User: The target is a Rieske domain-containing protein from Actinomycetota, possibly just one domain of it.

Target sequence: MIEVGSLDDFPPRTVTVVPAAGVEVGIVRWDGDDVYALRNVCPHALGPVCAGRLGPKIVAPRGDPMGLDVDESCPVIACAWHGWEFDVRTGQAVWPDGRMRVKTYPARVVRGRVVVALDRTDVDPGPAVEP

Starting antibody Fv, numbered sequentially along its heavy (H:) and light (L:) chains: VH: EVQLQESGPSLVKPSQTLSLTCSVTGDSITSDAWSWIRKFPGNKLEYMGYIFDPRYIFYHPSLKSRISITRDTSKNQYYLQLNSVTTEDTATYYCARGNLDYWGQGTSVTVSS VL: DIVLTQSPATLSVTPGDSVSLSCRASQSVEFDLHWYQQKSHESPRLLIKYADSLESGIPSRFSGSGSGTDFTLSINSVETEDFGMYFCQQDDDLLRTFGGGTKLEIK

Reply: All structures and binding outcomes here are computed predictions, not measurements.

User: What does L:S28Q/L:D93Q do in the first round?

Reply: Predicted affinity is higher, and this becomes the current lead. L:Asp93 only grazes the target's Arg39, whereas L:Gln93 rests against its Thr121 and hydrogen-bonds to that residue's side chain and backbone. L:Gln28 has no steady contact, so position 93 is the likelier contributor, though neither replacement is isolated. Elsewhere, H:Asn99 meets target His44, and L:Asp92 loses its salt bridge to target Arg120.

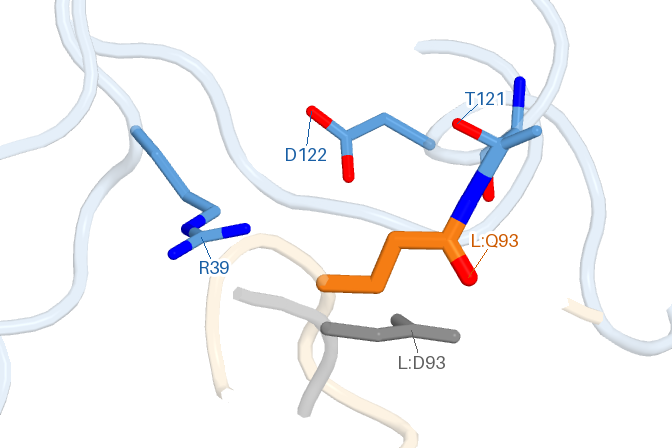
L:D93Q beside target Arg39, Thr121 and Asp122, with the old side chain gray, the new one orange and target residues blue. Dashes in these pictures mark polar contacts in a single prediction; the text goes by what most predictions agree on, which may be fewer bonds.

User: What about H:S31M/H:A33G?

Reply: This is expected to be a stronger binder, so both replacements carry forward. H:Ser31 only brushes the target, while the longer, nonpolar H:Met31 lies against its Trp81. H:Gly33 keeps alanine's backbone hydrogen bond to target Ala45, although both this position and L:Arg96 lose contact with target Leu46. The methionine may outweigh those losses, but the two replacements cannot be separated.

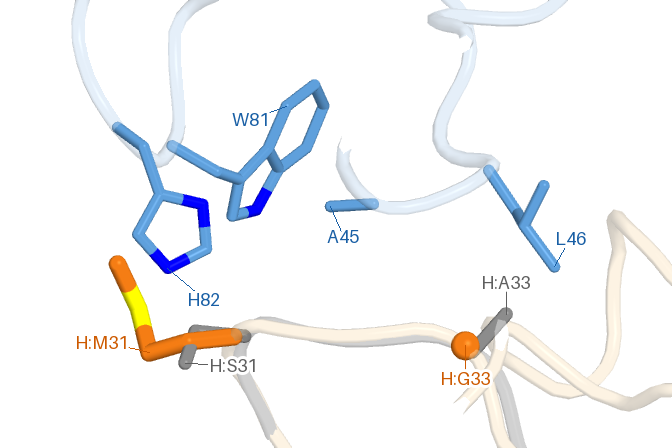
H:S31M/H:A33G with target Ala45, Leu46, Trp81 and His82.

User: How does H:D32W fare?

Reply: Predicted affinity is higher, making this the current lead. H:Asp32 scarcely reaches target Ala45 and His82, but H:Trp32 packs against both and against His44. Its broad ring probably covers a patch that the small, charged aspartate leaves open.

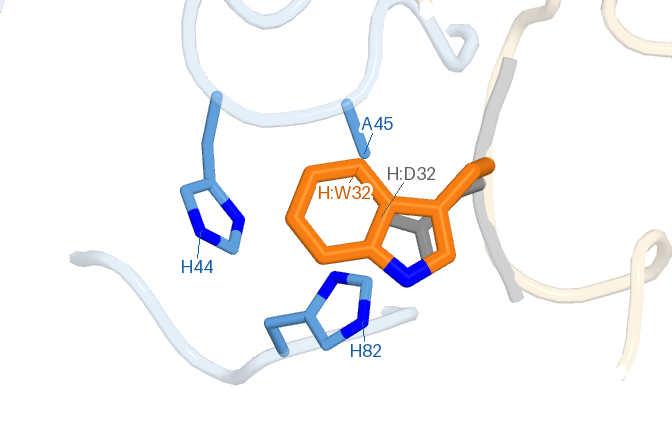
H:D32W with target His44, Ala45 and His82.

User: And H:W32N/L:E30R?

Reply: Predicted affinity is lower, so the current lead stays. H:Asn32 keeps contact with target Ala45 but loses the histidines. L:Glu30 forms a salt bridge with target Arg101; L:Arg30 pairs with target Asp122 instead, placing a positive charge near Arg101. Lost packing, repulsion or both could be responsible.

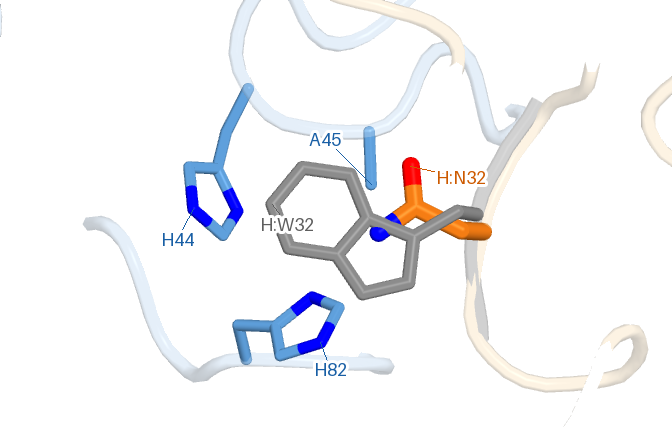
H:W32N with target His44, Ala45 and His82.

User: What happens with H:F52G/L:D92N?

Reply: The pair is expected to give a weaker binder and is dropped. H:Phe52 spans target Leu46, Gly47, Pro48 and Trp81, while glycine merely skims Trp81. L:Asn92 preserves the backbone hydrogen bond to target Arg39 but, being neutral, loses aspartate's salt bridge to target Lys103. The binder also shifts, and either loss may matter.

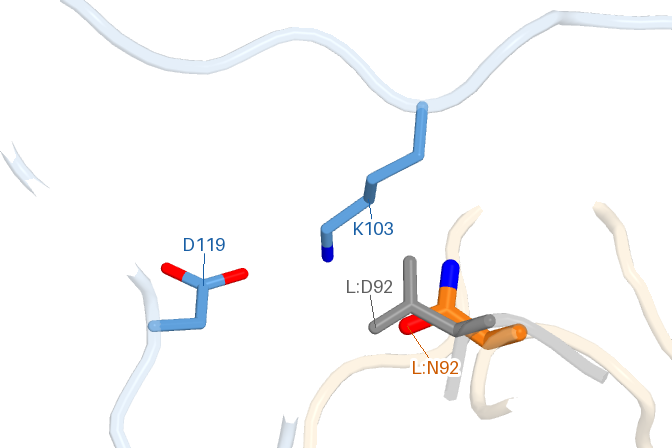
L:D92N near target Lys103 and Asp119.

User: What does H:G98V do?

Reply: Predicted affinity is far lower, and glycine stays. H:Gly98, in the third heavy-chain loop, lightly touches target Leu46. The valine variant cannot be placed reliably on the target, so contacts offer no explanation. Possibly there is no room for a branched side chain, or the loop needs glycine's flexibility.

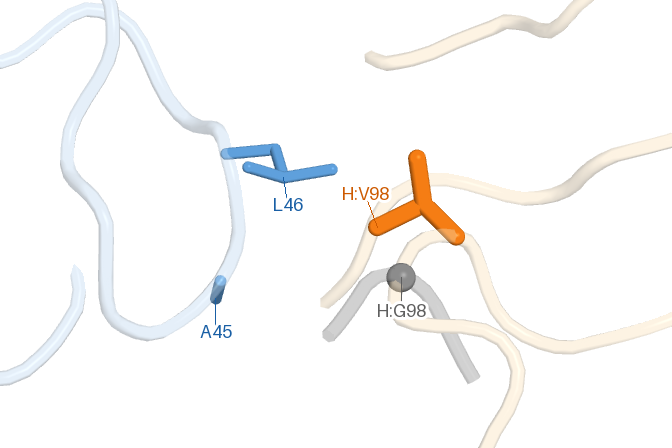
H:G98V near target Ala45 and Leu46.

User: How about H:W32E/L:Q93D?

Reply: A much weaker binder is expected, so neither replacement is kept. In the current lead, H:Trp32 covers the target's histidine patch, and L:Gln93 hydrogen-bonds to target Asp119 and Thr121. The variant has no dependable modeled placement. Plausibly, glutamate cannot replace the ring's packing, and aspartate is repelled by Asp119.

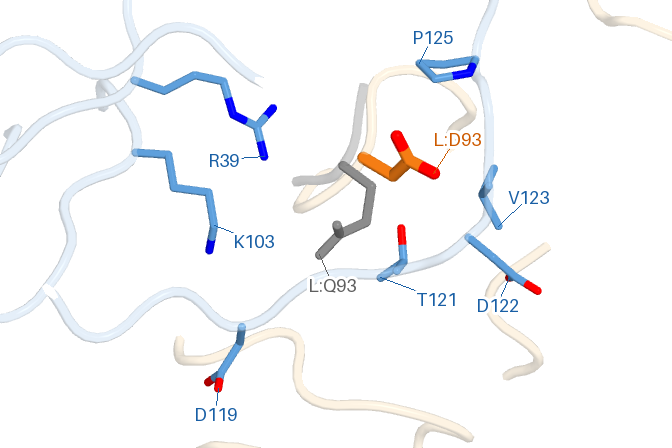
L:Q93D amid target residues including Arg39, Lys103, Asp119 and Thr121.

User: What comes of H:N99T/L:Q93Y?

Reply: Predicted affinity is lower than for the current lead, which stands. H:Asn99 hydrogen-bonds to the backbone of target His44, whereas threonine only rests against that residue. L:Tyr93 gives up glutamine's bonds to target Asp119 and Thr121 and just grazes Arg39. L:Leu94 also loses target Val41. The missing hydrogen bonds are a likely cause.

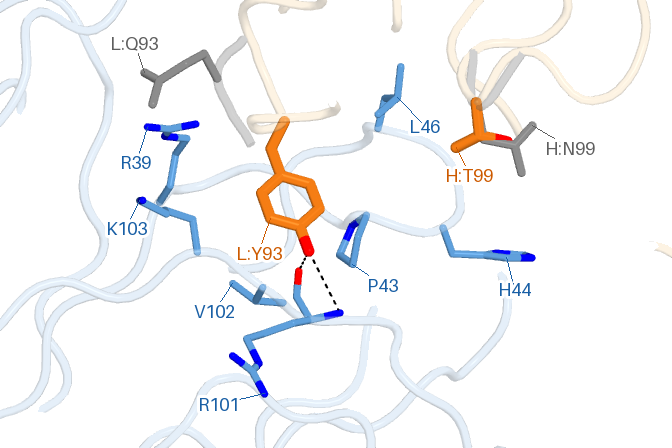
H:N99T/L:Q93Y with target residues including Arg39, His44 and Lys103, the old binder laid onto the new pose.

User: And the round with L:F31Y/L:L94E?

Reply: It is expected to yield a weaker binder and is set aside. L:Phe31 lies against target Arg99; tyrosine adds hydrogen bonds to target Gln92 and the Arg99 backbone, plus contact with Arg101. L:Glu94 keeps leucine's contact with target Arg39 but loses Val41, and the binder repositions. That lost nonpolar contact may outweigh the new bonds.

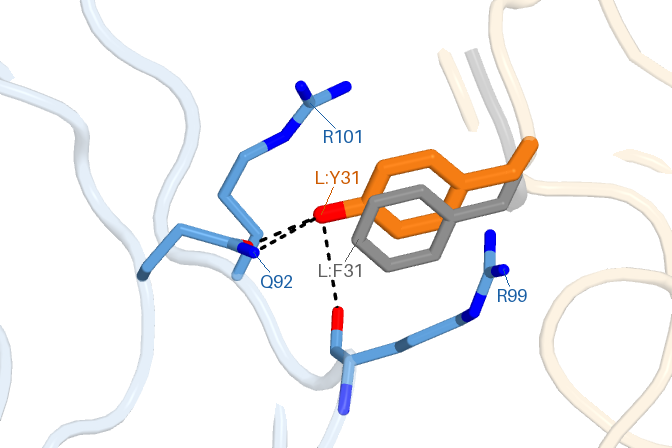
L:F31Y with target Gln92, Arg99 and Arg101.

User: What about H:T30I/L:Q27N?

Reply: Predicted affinity is about the same, and the current lead is retained. Threonine and isoleucine at H:30 both just brush target Trp81. L:Gln27 has a faint contact with target Asp119 that asparagine does not sustain. Both positions seem too peripheral to matter much.

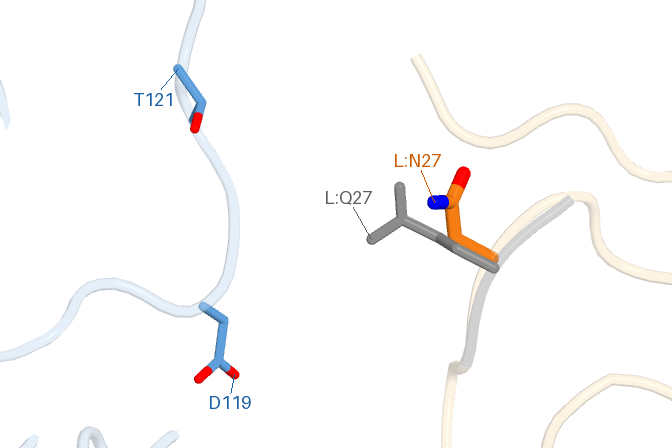
L:Q27N near target Asp119 and Thr121.

User: How does L:L94S turn out?

Reply: Predicted affinity is lower, so leucine stays. L:Leu94 nestles against target Arg39 and Val41, while the small, polar serine hardly reaches Arg39. As a lone replacement, this suggests that leucine's nonpolar bulk is useful here.

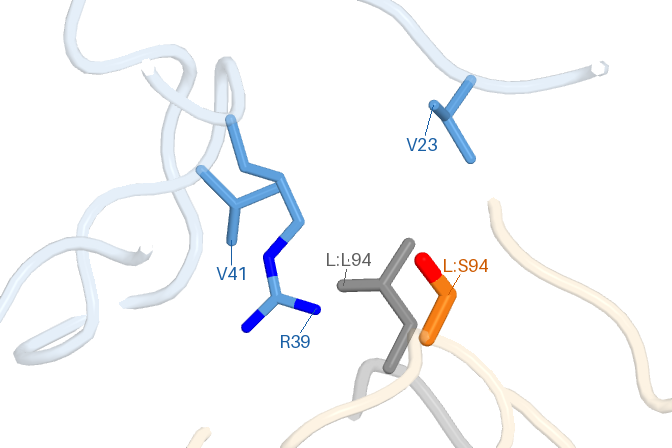
L:L94S with target Val23, Arg39 and Val41.

User: What is the result of H:W32H/L:D92K?

Reply: This is expected to be a far weaker binder and is not kept. H:His32 contacts target Ala45 and hydrogen-bonds to His82, but lacks tryptophan's contact with His44. L:Lys92 replaces the salt bridge to target Lys103 with a nearby like charge. Repulsion and the smaller ring may both cost, despite new contacts elsewhere, including H:Phe58 against target Pro125.

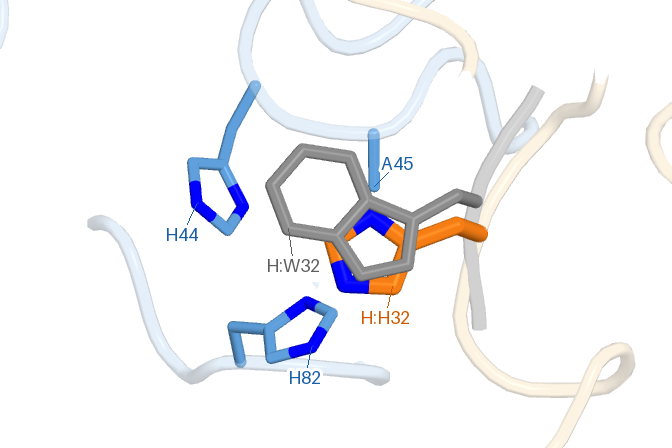
H:W32H with target His44, Ala45 and His82.

User: And H:N99A/L:D92K?

Reply: Predicted affinity is much lower, leaving the current lead in place. No trustworthy bound arrangement emerges, so the reasons are inferred. Alanine cannot make H:Asn99's side-chain hydrogen bond to target His44, and L:Lys92 would put a positive charge beside target Lys103.

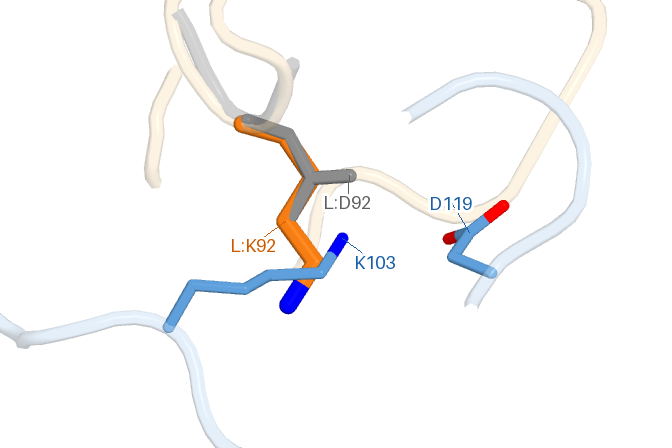
L:D92K near target Lys103 and Asp119, the variant laid onto the earlier design's pose.

User: What does L:F31M change?

Reply: Predicted affinity is essentially unchanged, and phenylalanine is retained. L:Phe31 packs against target Arg99, which methionine only grazes. The aromatic contact therefore appears to contribute little.

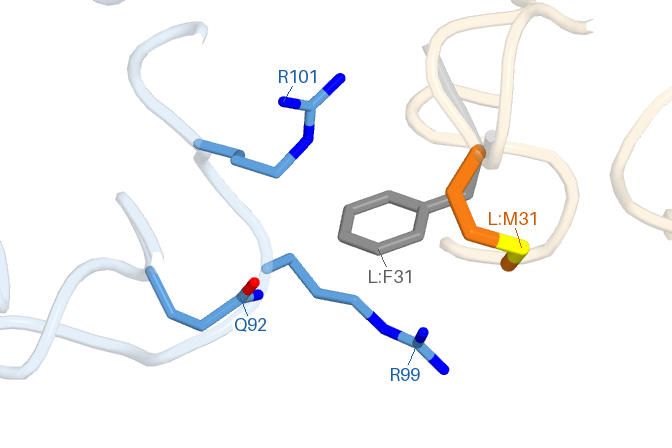
L:F31M with target Gln92, Arg99 and Arg101.

User: How about L:L94D?

Reply: A weaker binder is expected, so the current lead holds. L:Asp94 gains a salt bridge to target Arg39 but gives up leucine's packing against Arg39 and Val41. The binder moves, and L:Asp92 loses its backbone hydrogen bond to Arg39. Together with the serine and glutamate variants, this suggests that nonpolar fit matters more here than charge pairing.

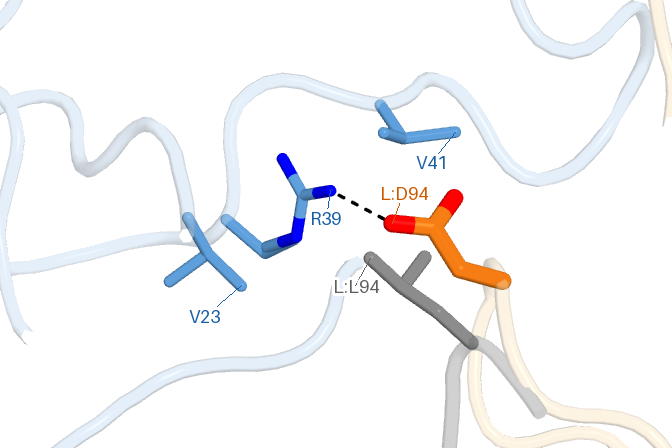
L:L94D with target Val23, Arg39 and Val41.

User: What happens with L:Y50I/L:D92A?

Reply: Predicted affinity is lower, and the pair is dropped. L:Ile50 contacts target Arg99 and Met100, as tyrosine does. L:Ala92 keeps the backbone bond to target Arg39 but loses the salt bridge to Lys103, and the binding position shifts. The lost charge pair is the more visible explanation, though isoleucine may contribute.

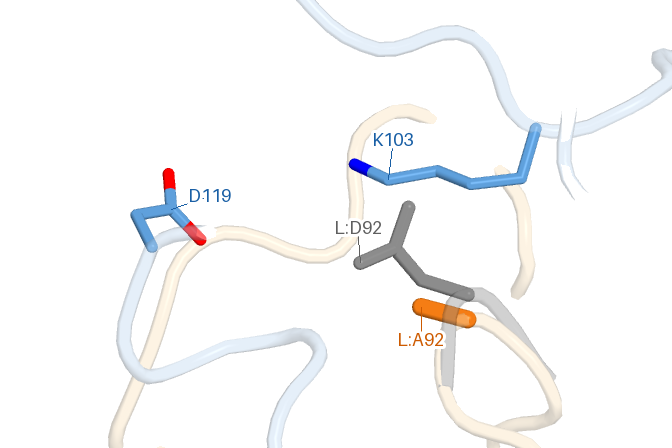
L:D92A near target Lys103 and Asp119.

User: And L:Y50L/L:D92L?

Reply: This is expected to be a much weaker binder and is not adopted. Its placement is too uncertain for contacts to be read. L:Leu92 cannot form aspartate's salt bridge with target Lys103, and L:Leu50 may fit target Arg99 and Met100 less well than tyrosine. Why the drop exceeds the previous round's is unclear.

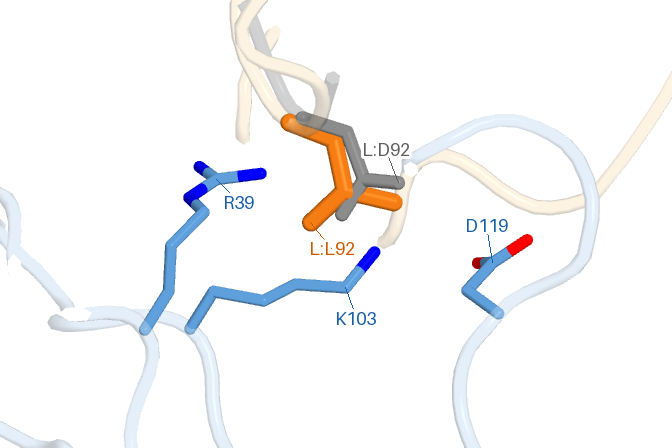
L:D92L near target Arg39, Lys103 and Asp119, the variant laid onto the earlier design's pose.

User: Which design is best overall?

Reply: The design from the third round, carrying H:S31M/H:D32W/H:A33G/L:S28Q/L:D93Q. Its predicted affinity is far higher than the starting design's, and its interface is modeled with confidence.

Final sequence: VH: EVQLQESGPSLVKPSQTLSLTCSVTGDSITMWGWSWIRKFPGNKLEYMGYIFDPRYIFYHPSLKSRISITRDTSKNQYYLQLNSVTTEDTATYYCARGNLDYWGQGTSVTVSS VL: DIVLTQSPATLSVTPGDSVSLSCRASQQVEFDLHWYQQKSHESPRLLIKYADSLESGIPSRFSGSGSGTDFTLSINSVETEDFGMYFCQQDDQLLRTFGGGTKLEIK

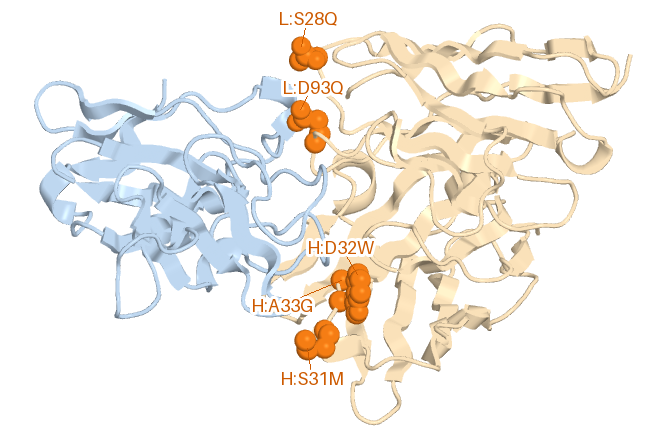
The whole final complex, with the target pale blue, the binder pale orange and side chains that differ from the start as orange spheres.

User: What does this target want from a binder?

Reply: On the heavy chain, the predictions favor large aromatic or nonpolar side chains. The clearest case is H:Trp32 against target His44, Ala45 and His82. Alongside it, H:Met31, H:Tyr50, H:Phe52 and H:Tyr56 cover the target's Leu46 to Pro48 stretch and Trp81. H:Gly33 and H:Asn99 hydrogen-bond to the target's backbone, and glycine is strongly favored over valine at H:98.

On the light chain, they favor a nonpolar L:Leu94 against target Arg39 and Val41, an acidic L:Asp92 opposite target Lys103, and a neutral, hydrogen-bonding L:Gln93 beside target Asp119 and Thr121. Support for the latter two comes only from paired replacements. L:Glu30 and L:Asp52 pair with target Arg101 and Arg99, respectively, while L:Tyr50 lies against Arg99 and Met100. H:30 and L:27 tolerate the replacements tried, and L:31 accepts methionine.

The predictions argue against smaller polar residues at H:32, added bulk at H:98, removing or reversing the charge at L:92, and polar or acidic residues at L:94, even when they offer a salt bridge.